# Antibody Fv substitutions against a DUF1659 protein

The target was the DUF1659 domain-containing protein from Phascolarctobacterium.

Target sequence: MAAAKTVLSQTMSINVEDGFDGEGTAQTKAHTYSGIKKDAGADELVKAGTALGSLMENEVVNIVVTEKAEVAEGE

Starting Fv, with the heavy (HC) and light (LC) chains each numbered sequentially: VH: QVQLVQSGAEVKKPGASVKVSCKASGYTSNILSINWVRQAPGQGLEWIGWIDLYVDIAKYNEKFKGRVTMTRDTSISTAYMELSRLRSDDTAVYYCATKLYIGRRARFYWGQGTLVTVSS VL: DIQMTQSPSSLSASVGDRVTITCKASQNTYRRVAWFQQKPGKAPKALIYSVSLLHSGVPSRFSGSGSGTDFTLTISSLQPEDFATYYCQQHLNKRMTFGQGTKLEIK

The two are predicted to dock like this:
Amino acid sequence: MAAAKTVLSQTMSINVEDGFDGEGTAQTKAHTYSGIKKDAGADELVKAGTALGSLMENEVVNIVVTEKAEVAEGE
Amino acid sequence: QVQLVQSGAEVKKPGASVKVSCKASGYTSNILSINWVRQAPGQGLEWIGWIDLYVDIAKYNEKFKGRVTMTRDTSISTAYMELSRLRSDDTAVYYCATKLYIGRRARFYWGQGTLVTVSS
Amino acid sequence: DIQMTQSPSSLSASVGDRVTITCKASQNTYRRVAWFQQKPGKAPKALIYSVSLLHSGVPSRFSGSGSGTDFTLTISSLQPEDFATYYCQQHLNKRMTFGQGTKLEIK
């Protein structure tokens, strides 16, 4: 039986600029959205993230997706 | 490194339209939006508008509302700005520009500029 | 829109001088202020962002400061290559407004 990876959930964090440290590195505040479709691809995620980011006062630094997955031997 | 390369200079008559392109290369997936800015000869910088590259959202300077349309084609990493009903005072260098973060440090990139000359 | 009023419109200075250019915003910019240098025939180049942060590759003789709606670009010891026009810029809420520009001429 081959091993399989099953996505259980995805969350998307829109990290907006929240000041800078003494070396000029952006500090971020995350706006995190759970319940993202498990099979959402990168294009869909960027579209959703930039749409939400366009409504935010602070400039978007990046969009980070966290995928939780189960790895197990397949049936 | 990100690079913005614009289409070549254009000469137009009053009443015509012009469409300027801005092609990105390098870390293009980090580019979320494009600003368009112009500069008339001997004058300062004037913001035209901002377009998101992934959703159909744009913001325009009210001065150009009704005459400017910004579009994009993400498959070729290119943004466009079209200005219609040209007048002689639209003669300017048109720039595309973007701000993005690499390693959480801000980076600013400008295209080389596109001269649009509007003359009778 | 937020107006950015920049002064002086031009100035002449000698190599080694300390030069100060000011910019006043018509309302709070929430520190979304940048400074750009532009040489003739070239696209603008970022110097300072977020009021006081030095952009990569910019010499340390350039500095920015600001309090409230008043912002300052300082060149601590003017060099011949600093002949250029300087612009302040605000970029709150995805909209930009530029100052009128300051033409710096080297004596």

All structures and outcomes here were computed by a prediction model, not measured, and real binding may differ.

## HC CDR2 and the CDR3 loop

The first step was HC D52Y + LC L53I. HC Asp52 had only grazed the target's Thr50, while LC Leu53 lay against its Phe20 and Gly24. The variant was predicted to bind better and became the working design. HC Tyr52 rested on target Thr50 and Ser54, and LC Ile53 kept the leucine's partners, so fuller coverage of the helix was a plausible reason.

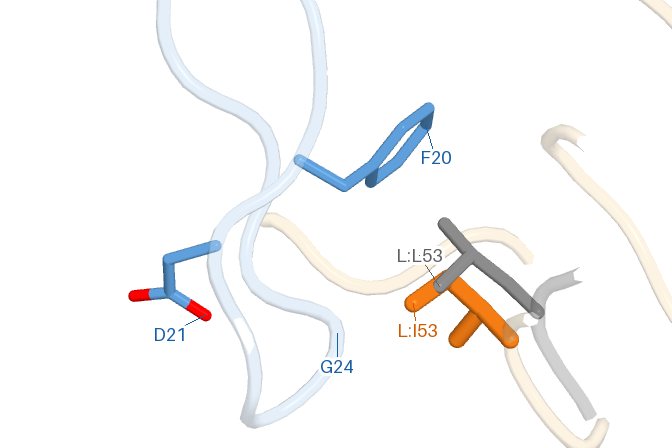
LC L53I beside target Phe20 and Gly24, with the old side chain gray, the new one orange and target residues blue. Here and below, any dashes link polar atoms that lie close in one sampled model; the text counts only contacts that most of the models share.

Next came HC Y52H + HC R105Y + LC R32E. HC Tyr52 had covered the helix, HC Arg105 had contacted target Glu23 and Gly24, and LC Arg32 had a salt bridge to target Glu17. Computed binding went down sharply, and the set was dropped. No reliable pose emerged, though a glutamate facing target Glu17 would probably be repelled.

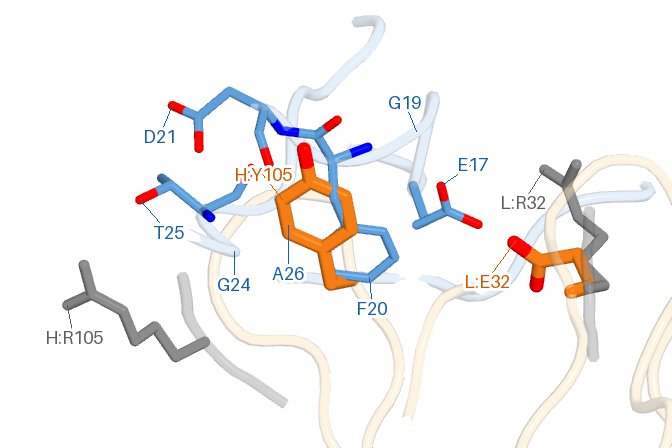
LC R32E + HC R105Y, overlaid on the earlier pose near target Glu17, Phe20 and Gly24.

HC Y52R + HC Y101H replaced the helix-facing tyrosine and another that lay on target Phe20, Ala26 and Val61 and hydrogen-bonded to Glu59. The pair ranked lower and was not kept. HC Arg52 turned to the backbone of target Met56 and Glu57, while HC His101 engaged target Glu17, Val60 and Val61. The new polar bonds apparently did not repay the lost aromatic packing.

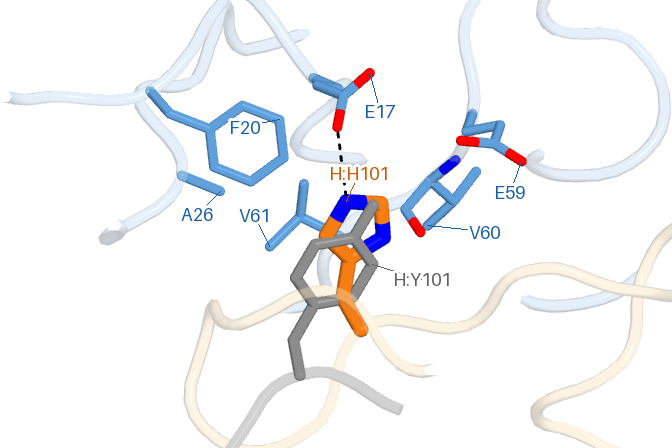
HC Y101H among target Glu17, Phe20, Glu59 and Val61.

HC R104Y was tried alone. The arginine had touched target Thr25 and Thr28, with hydrogen bonds to Thr28 and, backbone to backbone, Ala26. The predicted effect was positive, and the substitution was kept. HC Tyr104 preserved the backbone bond, lay across target Thr28, Val61 and Asn62, and hydrogen-bonded to Asn62. A flat ring with a polar tip seemed to suit this partly nonpolar strand surface.

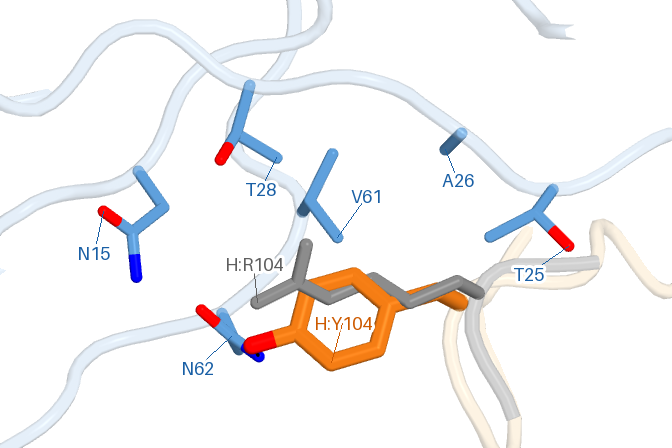
HC R104Y beside target Ala26, Thr28, Val61 and Asn62.

HC Y54K + HC Y101H + LC H91S followed. HC Tyr101 held its earlier contacts, whereas HC Tyr54 only brushed target Lys47 and Thr50, and LC His91 target Glu59. This variant was predicted to bind much worse and was discarded. HC Lys54 and LC Ser91 found no lasting partner, and HC His101 again gave up target Phe20 and Ala26, a likely part of the cost.

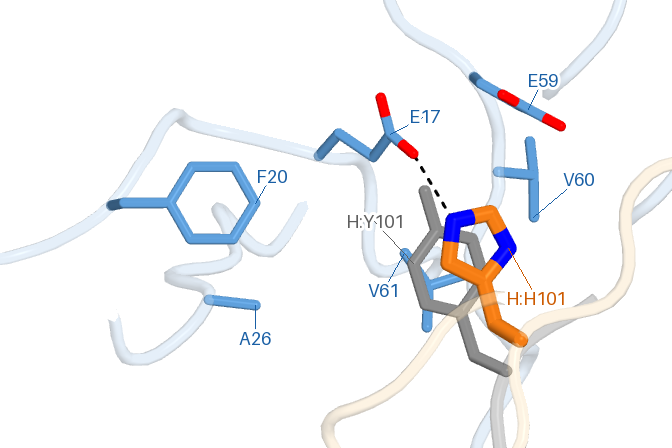
HC Y101H with target Glu17, Phe20, Ala26 and Glu59.

The next step was HC V55I + HC Y104L + LC K94Y. HC Val55 had sat on target Lys47, Thr50 and Ala51, HC Tyr104 had spanned the strands, and LC Lys94 had bonded to the backbone of target Gly53 and Met56. The combination was computed to be unfavorable and was dropped. HC Leu104 reached only target Thr25 and Ala26, HC Ile55 lost target Lys47, and LC Tyr94 moved to target Glu59 and Val60. Uncovering the strands may have contributed.

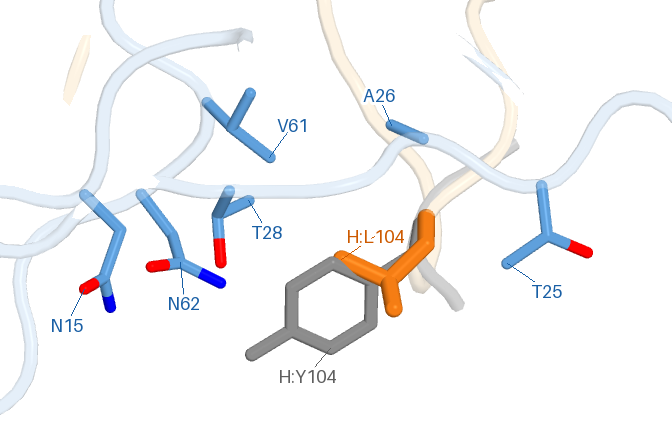
HC Y104L near target Thr25, Ala26, Val61 and Asn62.

HC Y52D + HC K99R + HC Y104G + LC Y30N changed both recently added tyrosines, a lysine paired with target Glu59, and an LC tyrosine with no stable contact. Computed binding went down, so the working design stood. HC Arg99 bridged target Glu17 and Glu59, but HC Asp52 hardly reached the helix and HC Gly104 kept only the backbone bond. The missing rings probably outweighed the added charge pairing.

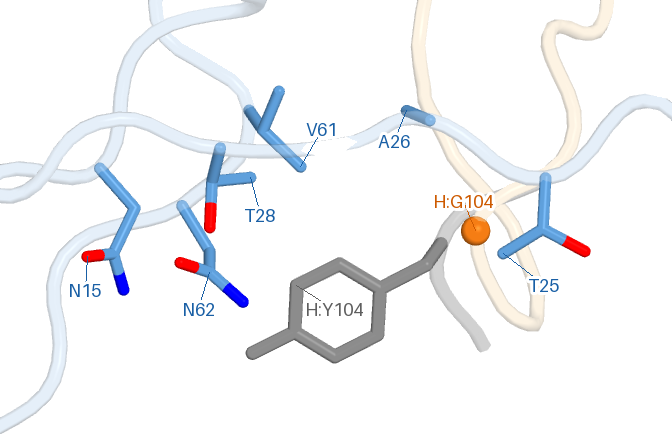
HC Y104G beside target Ala26, Thr28 and Asn62.

## The acidic patch and its flanks

In HC Y54F + LC Y30K + LC R32Y, the only firm contact among the old residues was the salt bridge from LC Arg32 to target Glu17. The variant ranked higher and became the working design. LC Lys30 paired with target Glu57, while LC Tyr32 lay on target Glu59 and hydrogen-bonded to its backbone and to Glu17. HC Phe54 stayed marginal. Broader engagement of the acidic loop was the likeliest explanation, though no substitution was isolated.

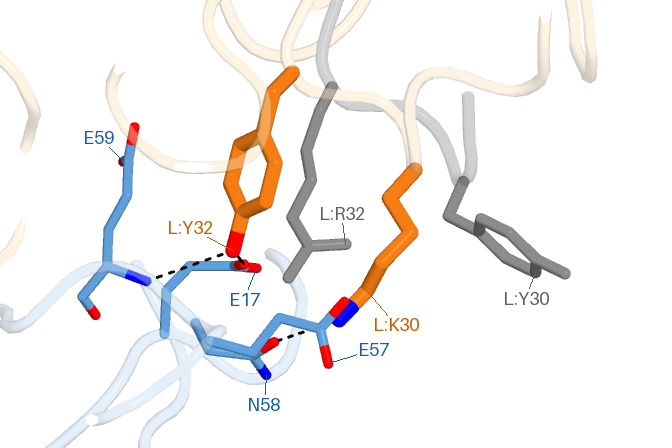
LC R32Y + LC Y30K facing target Glu17, Glu57 and Glu59.

HC Y52H + HC V55Y + HC Y104N altered the residues covering target Lys47, Thr50 and Ser54, along with the strand-spanning tyrosine. The predicted effect was strongly negative, and nothing was kept. The binder shifted, with HC His52 and HC Tyr55 bonding to the backbone of target Val60 and Ile63, respectively. HC Asn104 reached only target Thr25 and Ala26. The new shapes may have fitted the earlier pose poorly.

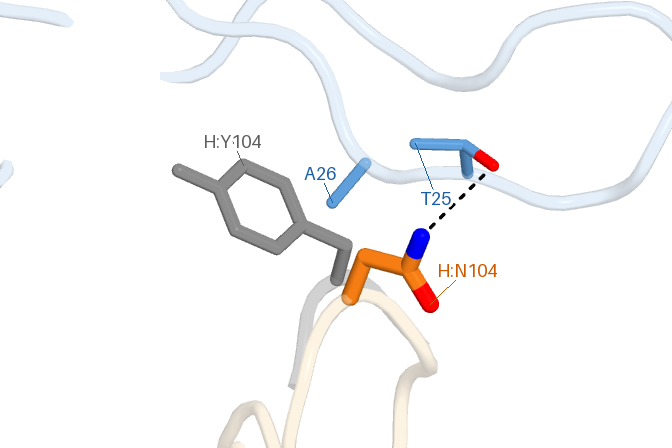
HC Y104N near target Thr25 and Ala26, with the earlier binder overlaid on the new pose.

LC S50L + LC I53M + LC H91R came next. LC Ser50 and LC Ile53 had flanked target Phe20, and LC His91 had hydrogen-bonded to target Glu59. Predicted to bind worse, the variant was set aside. LC Met53 kept the same partners and LC Arg91 formed a salt bridge with target Glu59. However, LC Leu50 met target Glu17 instead of Phe20, and HC Tyr101 also left that ring, suggesting that extra bulk disturbed the packing.

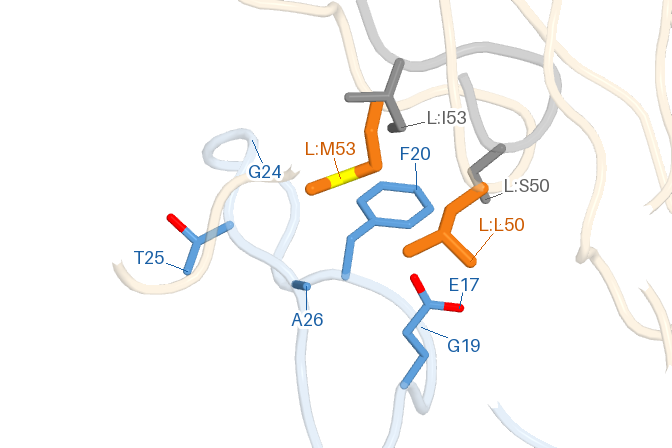
LC I53M + LC S50L around target Glu17, Phe20 and Gly24.

Another step combined HC N30Y + HC Y101W + LC Y32V + LC S50T. HC Asn30 had touched target Val46, HC Tyr101 and LC Ser50 had shared target Phe20, and LC Tyr32 had linked target Glu17 and Glu59. It ranked far lower and was discarded. HC Tyr30 made no stable contact, and the other new residues all met target Glu17, none of them Phe20. Losing that packing and the LC Tyr32 hydrogen bonds could explain the drop.

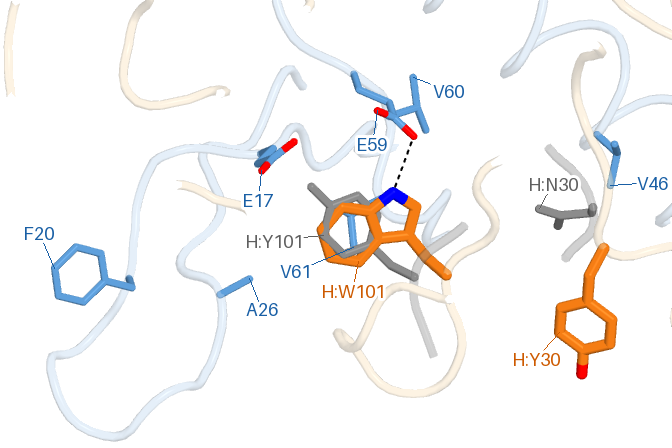
HC Y101W + HC N30Y with target Glu17, Phe20, Val46 and Val61.

HC K99R + HC R105S + LC K94R replaced residues that had engaged, in order, target Glu59, the backbone of Glu23 and Gly24, and the backbone of Met56. The set was computed to be unfavorable and was not adopted. HC Arg99 switched to target Glu17, HC Ser105 scarcely reached target Gly24, and LC Arg94 lay along target Glu57 to Glu59. The lost backbone hydrogen bonds were a plausible cost.

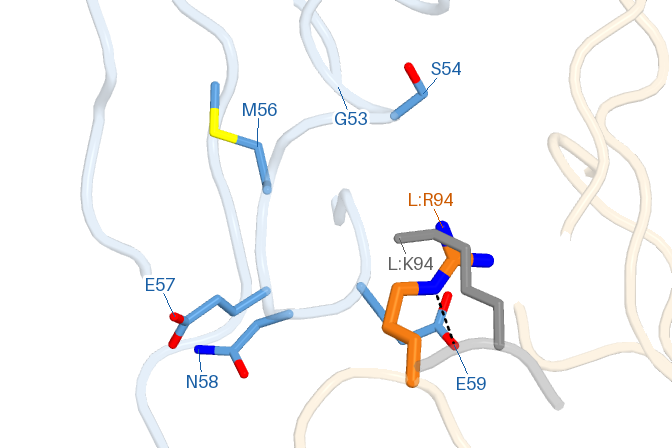
LC K94R beside target Met56, Glu57, Asn58 and Glu59.

HC V55I + LC K30R changed a valine on target Lys47 and Thr50 and a lysine paired with target Glu57. Computed binding hardly moved, and the working design stayed as it was. HC Ile55 added target Ala51 and LC Arg30 kept the salt bridge, so similar side chains appeared to do similar jobs.

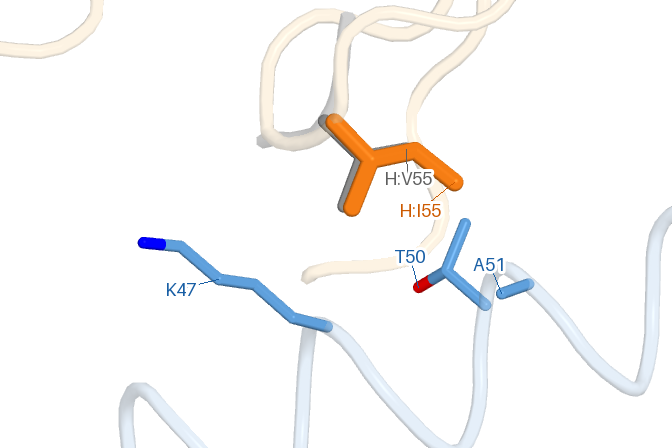
HC V55I against target Lys47, Thr50 and Ala51.

Before HC S33K + HC K99R + HC A106L, the serine and alanine had no lasting contacts, and the lysine paired with target Glu59. Computed binding went up, and all three substitutions were carried forward. HC Arg99 again turned to target Glu17, but now HC Lys33 took over target Glu59, while HC Leu106 brushed target Glu17 and Phe20. Giving each glutamate its own positive partner may explain why this set fared differently from earlier ones containing HC K99R.

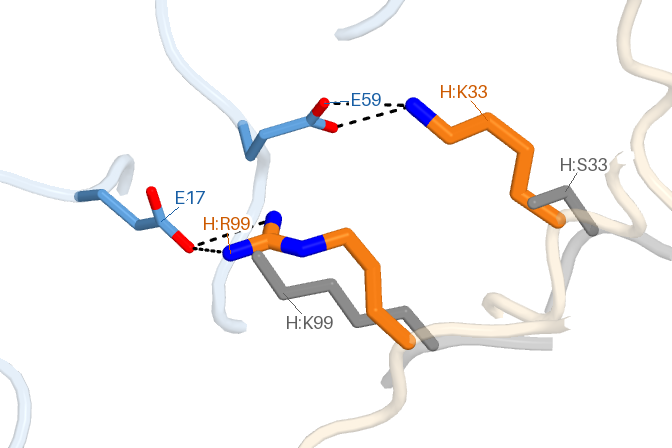
HC K99R + HC S33K with target Glu17 and Glu59.

## The base of HC CDR3, LC CDR3 and the rim

HC R107H + HC F108Y changed two residues with no stable target contact. The predicted effect was about neutral, and the pair was not kept. Neither new side chain engaged the target, which probably explained the indifference.

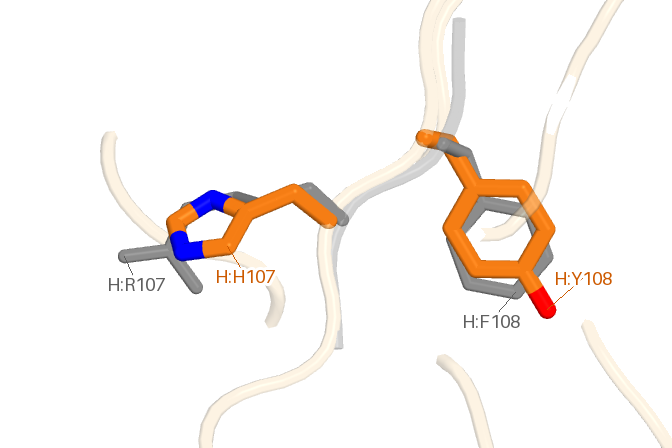
HC R107H + HC F108Y, with no target residue near enough to draw.

HC L106I + LC S50G + LC K94R followed. HC Leu106 had grazed target Phe20, LC Ser50 had rested on it, and LC Lys94 had bonded to the backbone of target Gly53 and Met56. The variant ranked lower and was dropped. HC Ile106 settled on target Phe20, but LC Gly50 nearly lost it and HC Tyr101 left it. LC Arg94 bonded to the backbone of target Ser54 instead. Either rearrangement could have been responsible.

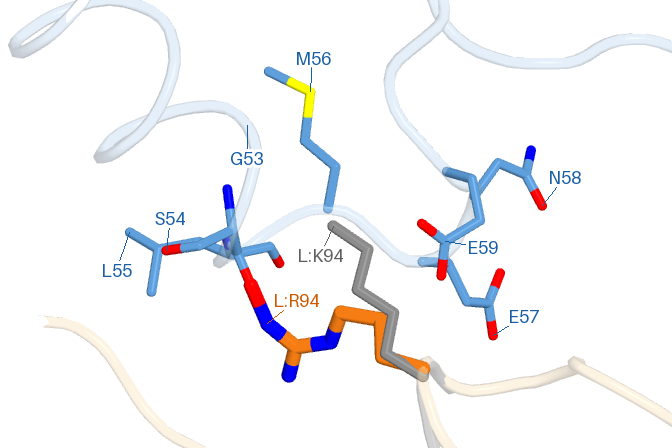
LC K94R near target Gly53, Ser54, Leu55 and Met56.

LC L92K, made alone, replaced a leucine that skimmed target Glu57. It ranked about the same and was not adopted. The lysine found no steady partner, so a nearby opposite charge was apparently not enough.

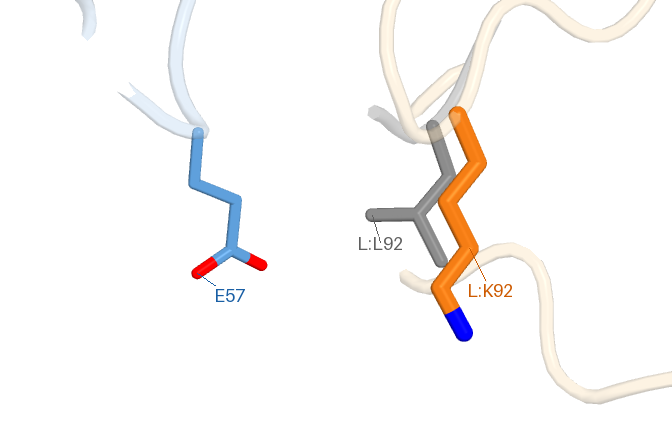
LC L92K near target Glu57.

In HC N30L + HC F108Y + LC L92K + LC M96W, HC Asn30 had rested on target Val46, LC Leu92 had skimmed target Glu57, and the others had no lasting contact. The variant was predicted to bind better and was kept. HC Leu30 stayed on target Val46, plausibly a better nonpolar match, while the other new residues made little or no contact. Elsewhere, HC Tyr104 gained packing on target Asn62 and HC Leu106 on target Phe20. The contacts did not single out a cause.

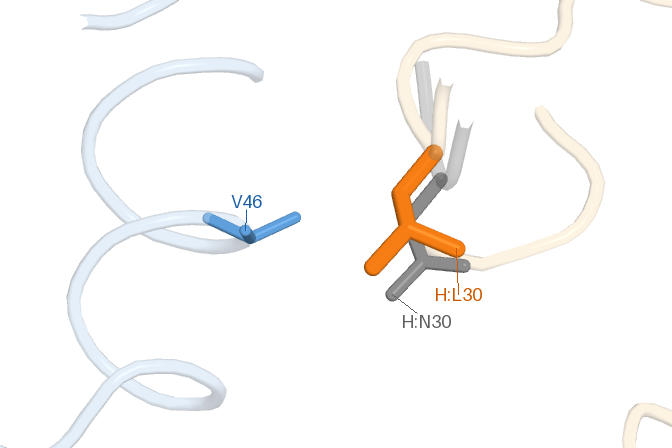
HC N30L beside target Val46.

## The whole interface

That working design was the best overall and ranked far higher than the start. It carried HC N30L + S33K + D52Y + Y54F + K99R + R104Y + A106L + F108Y and LC Y30K + R32Y + L53I + L92K + M96W.

Final sequence: VH: QVQLVQSGAEVKKPGASVKVSCKASGYTSLILKINWVRQAPGQGLEWIGWIYLFVDIAKYNEKFKGRVTMTRDTSISTAYMELSRLRSDDTAVYYCATRLYIGYRLRYYWGQGTLVTVSS VL: DIQMTQSPSSLSASVGDRVTITCKASQNTKRYVAWFQQKPGKAPKALIYSVSILHSGVPSRFSGSGSGTDFTLTISSLQPEDFATYYCQQHKNKRWTFGQGTKLEIK

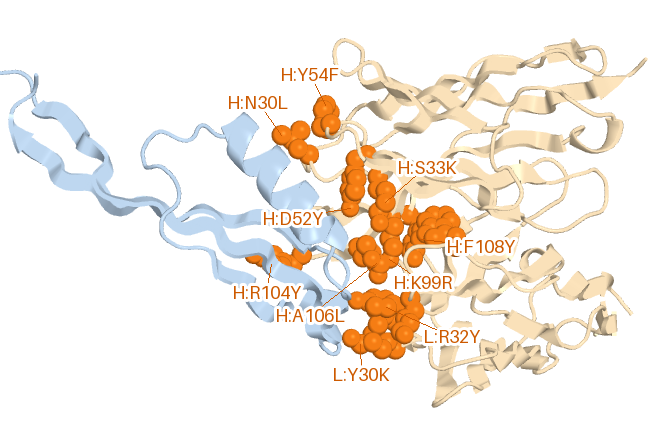
The final complex, with the target pale blue, the binder pale orange and side chains that differ from the start as orange spheres.

The predictions favored tyrosines over the target's strands, at HC 101 and HC 104. HC R104Y was the only gain traced to a single substitution, so the other preferences were inferred from combinations. Along the target helix, they favored tyrosine at HC 52 and aliphatic side chains at HC 30 and HC 55. At the acidic patch, they favored a positive partner for each target glutamate: HC Arg99 for Glu17, LC Lys30 for Glu57 and HC Lys33 for Glu59, supported by LC Tyr32 and LC His91. Target Phe20 was cradled by HC Leu106, LC Tyr49, LC Ser50 and LC Ile53, while HC Arg105 and LC Lys94 bonded to target backbone.

The predictions disfavored every set that replaced HC Tyr52, HC Tyr101, HC Tyr104, HC Arg105, LC Ser50 or LC Lys94, including the one that also put an acidic residue opposite target Glu17. They favored adding salt bridges where the existing ring packing and backbone hydrogen bonds were largely preserved.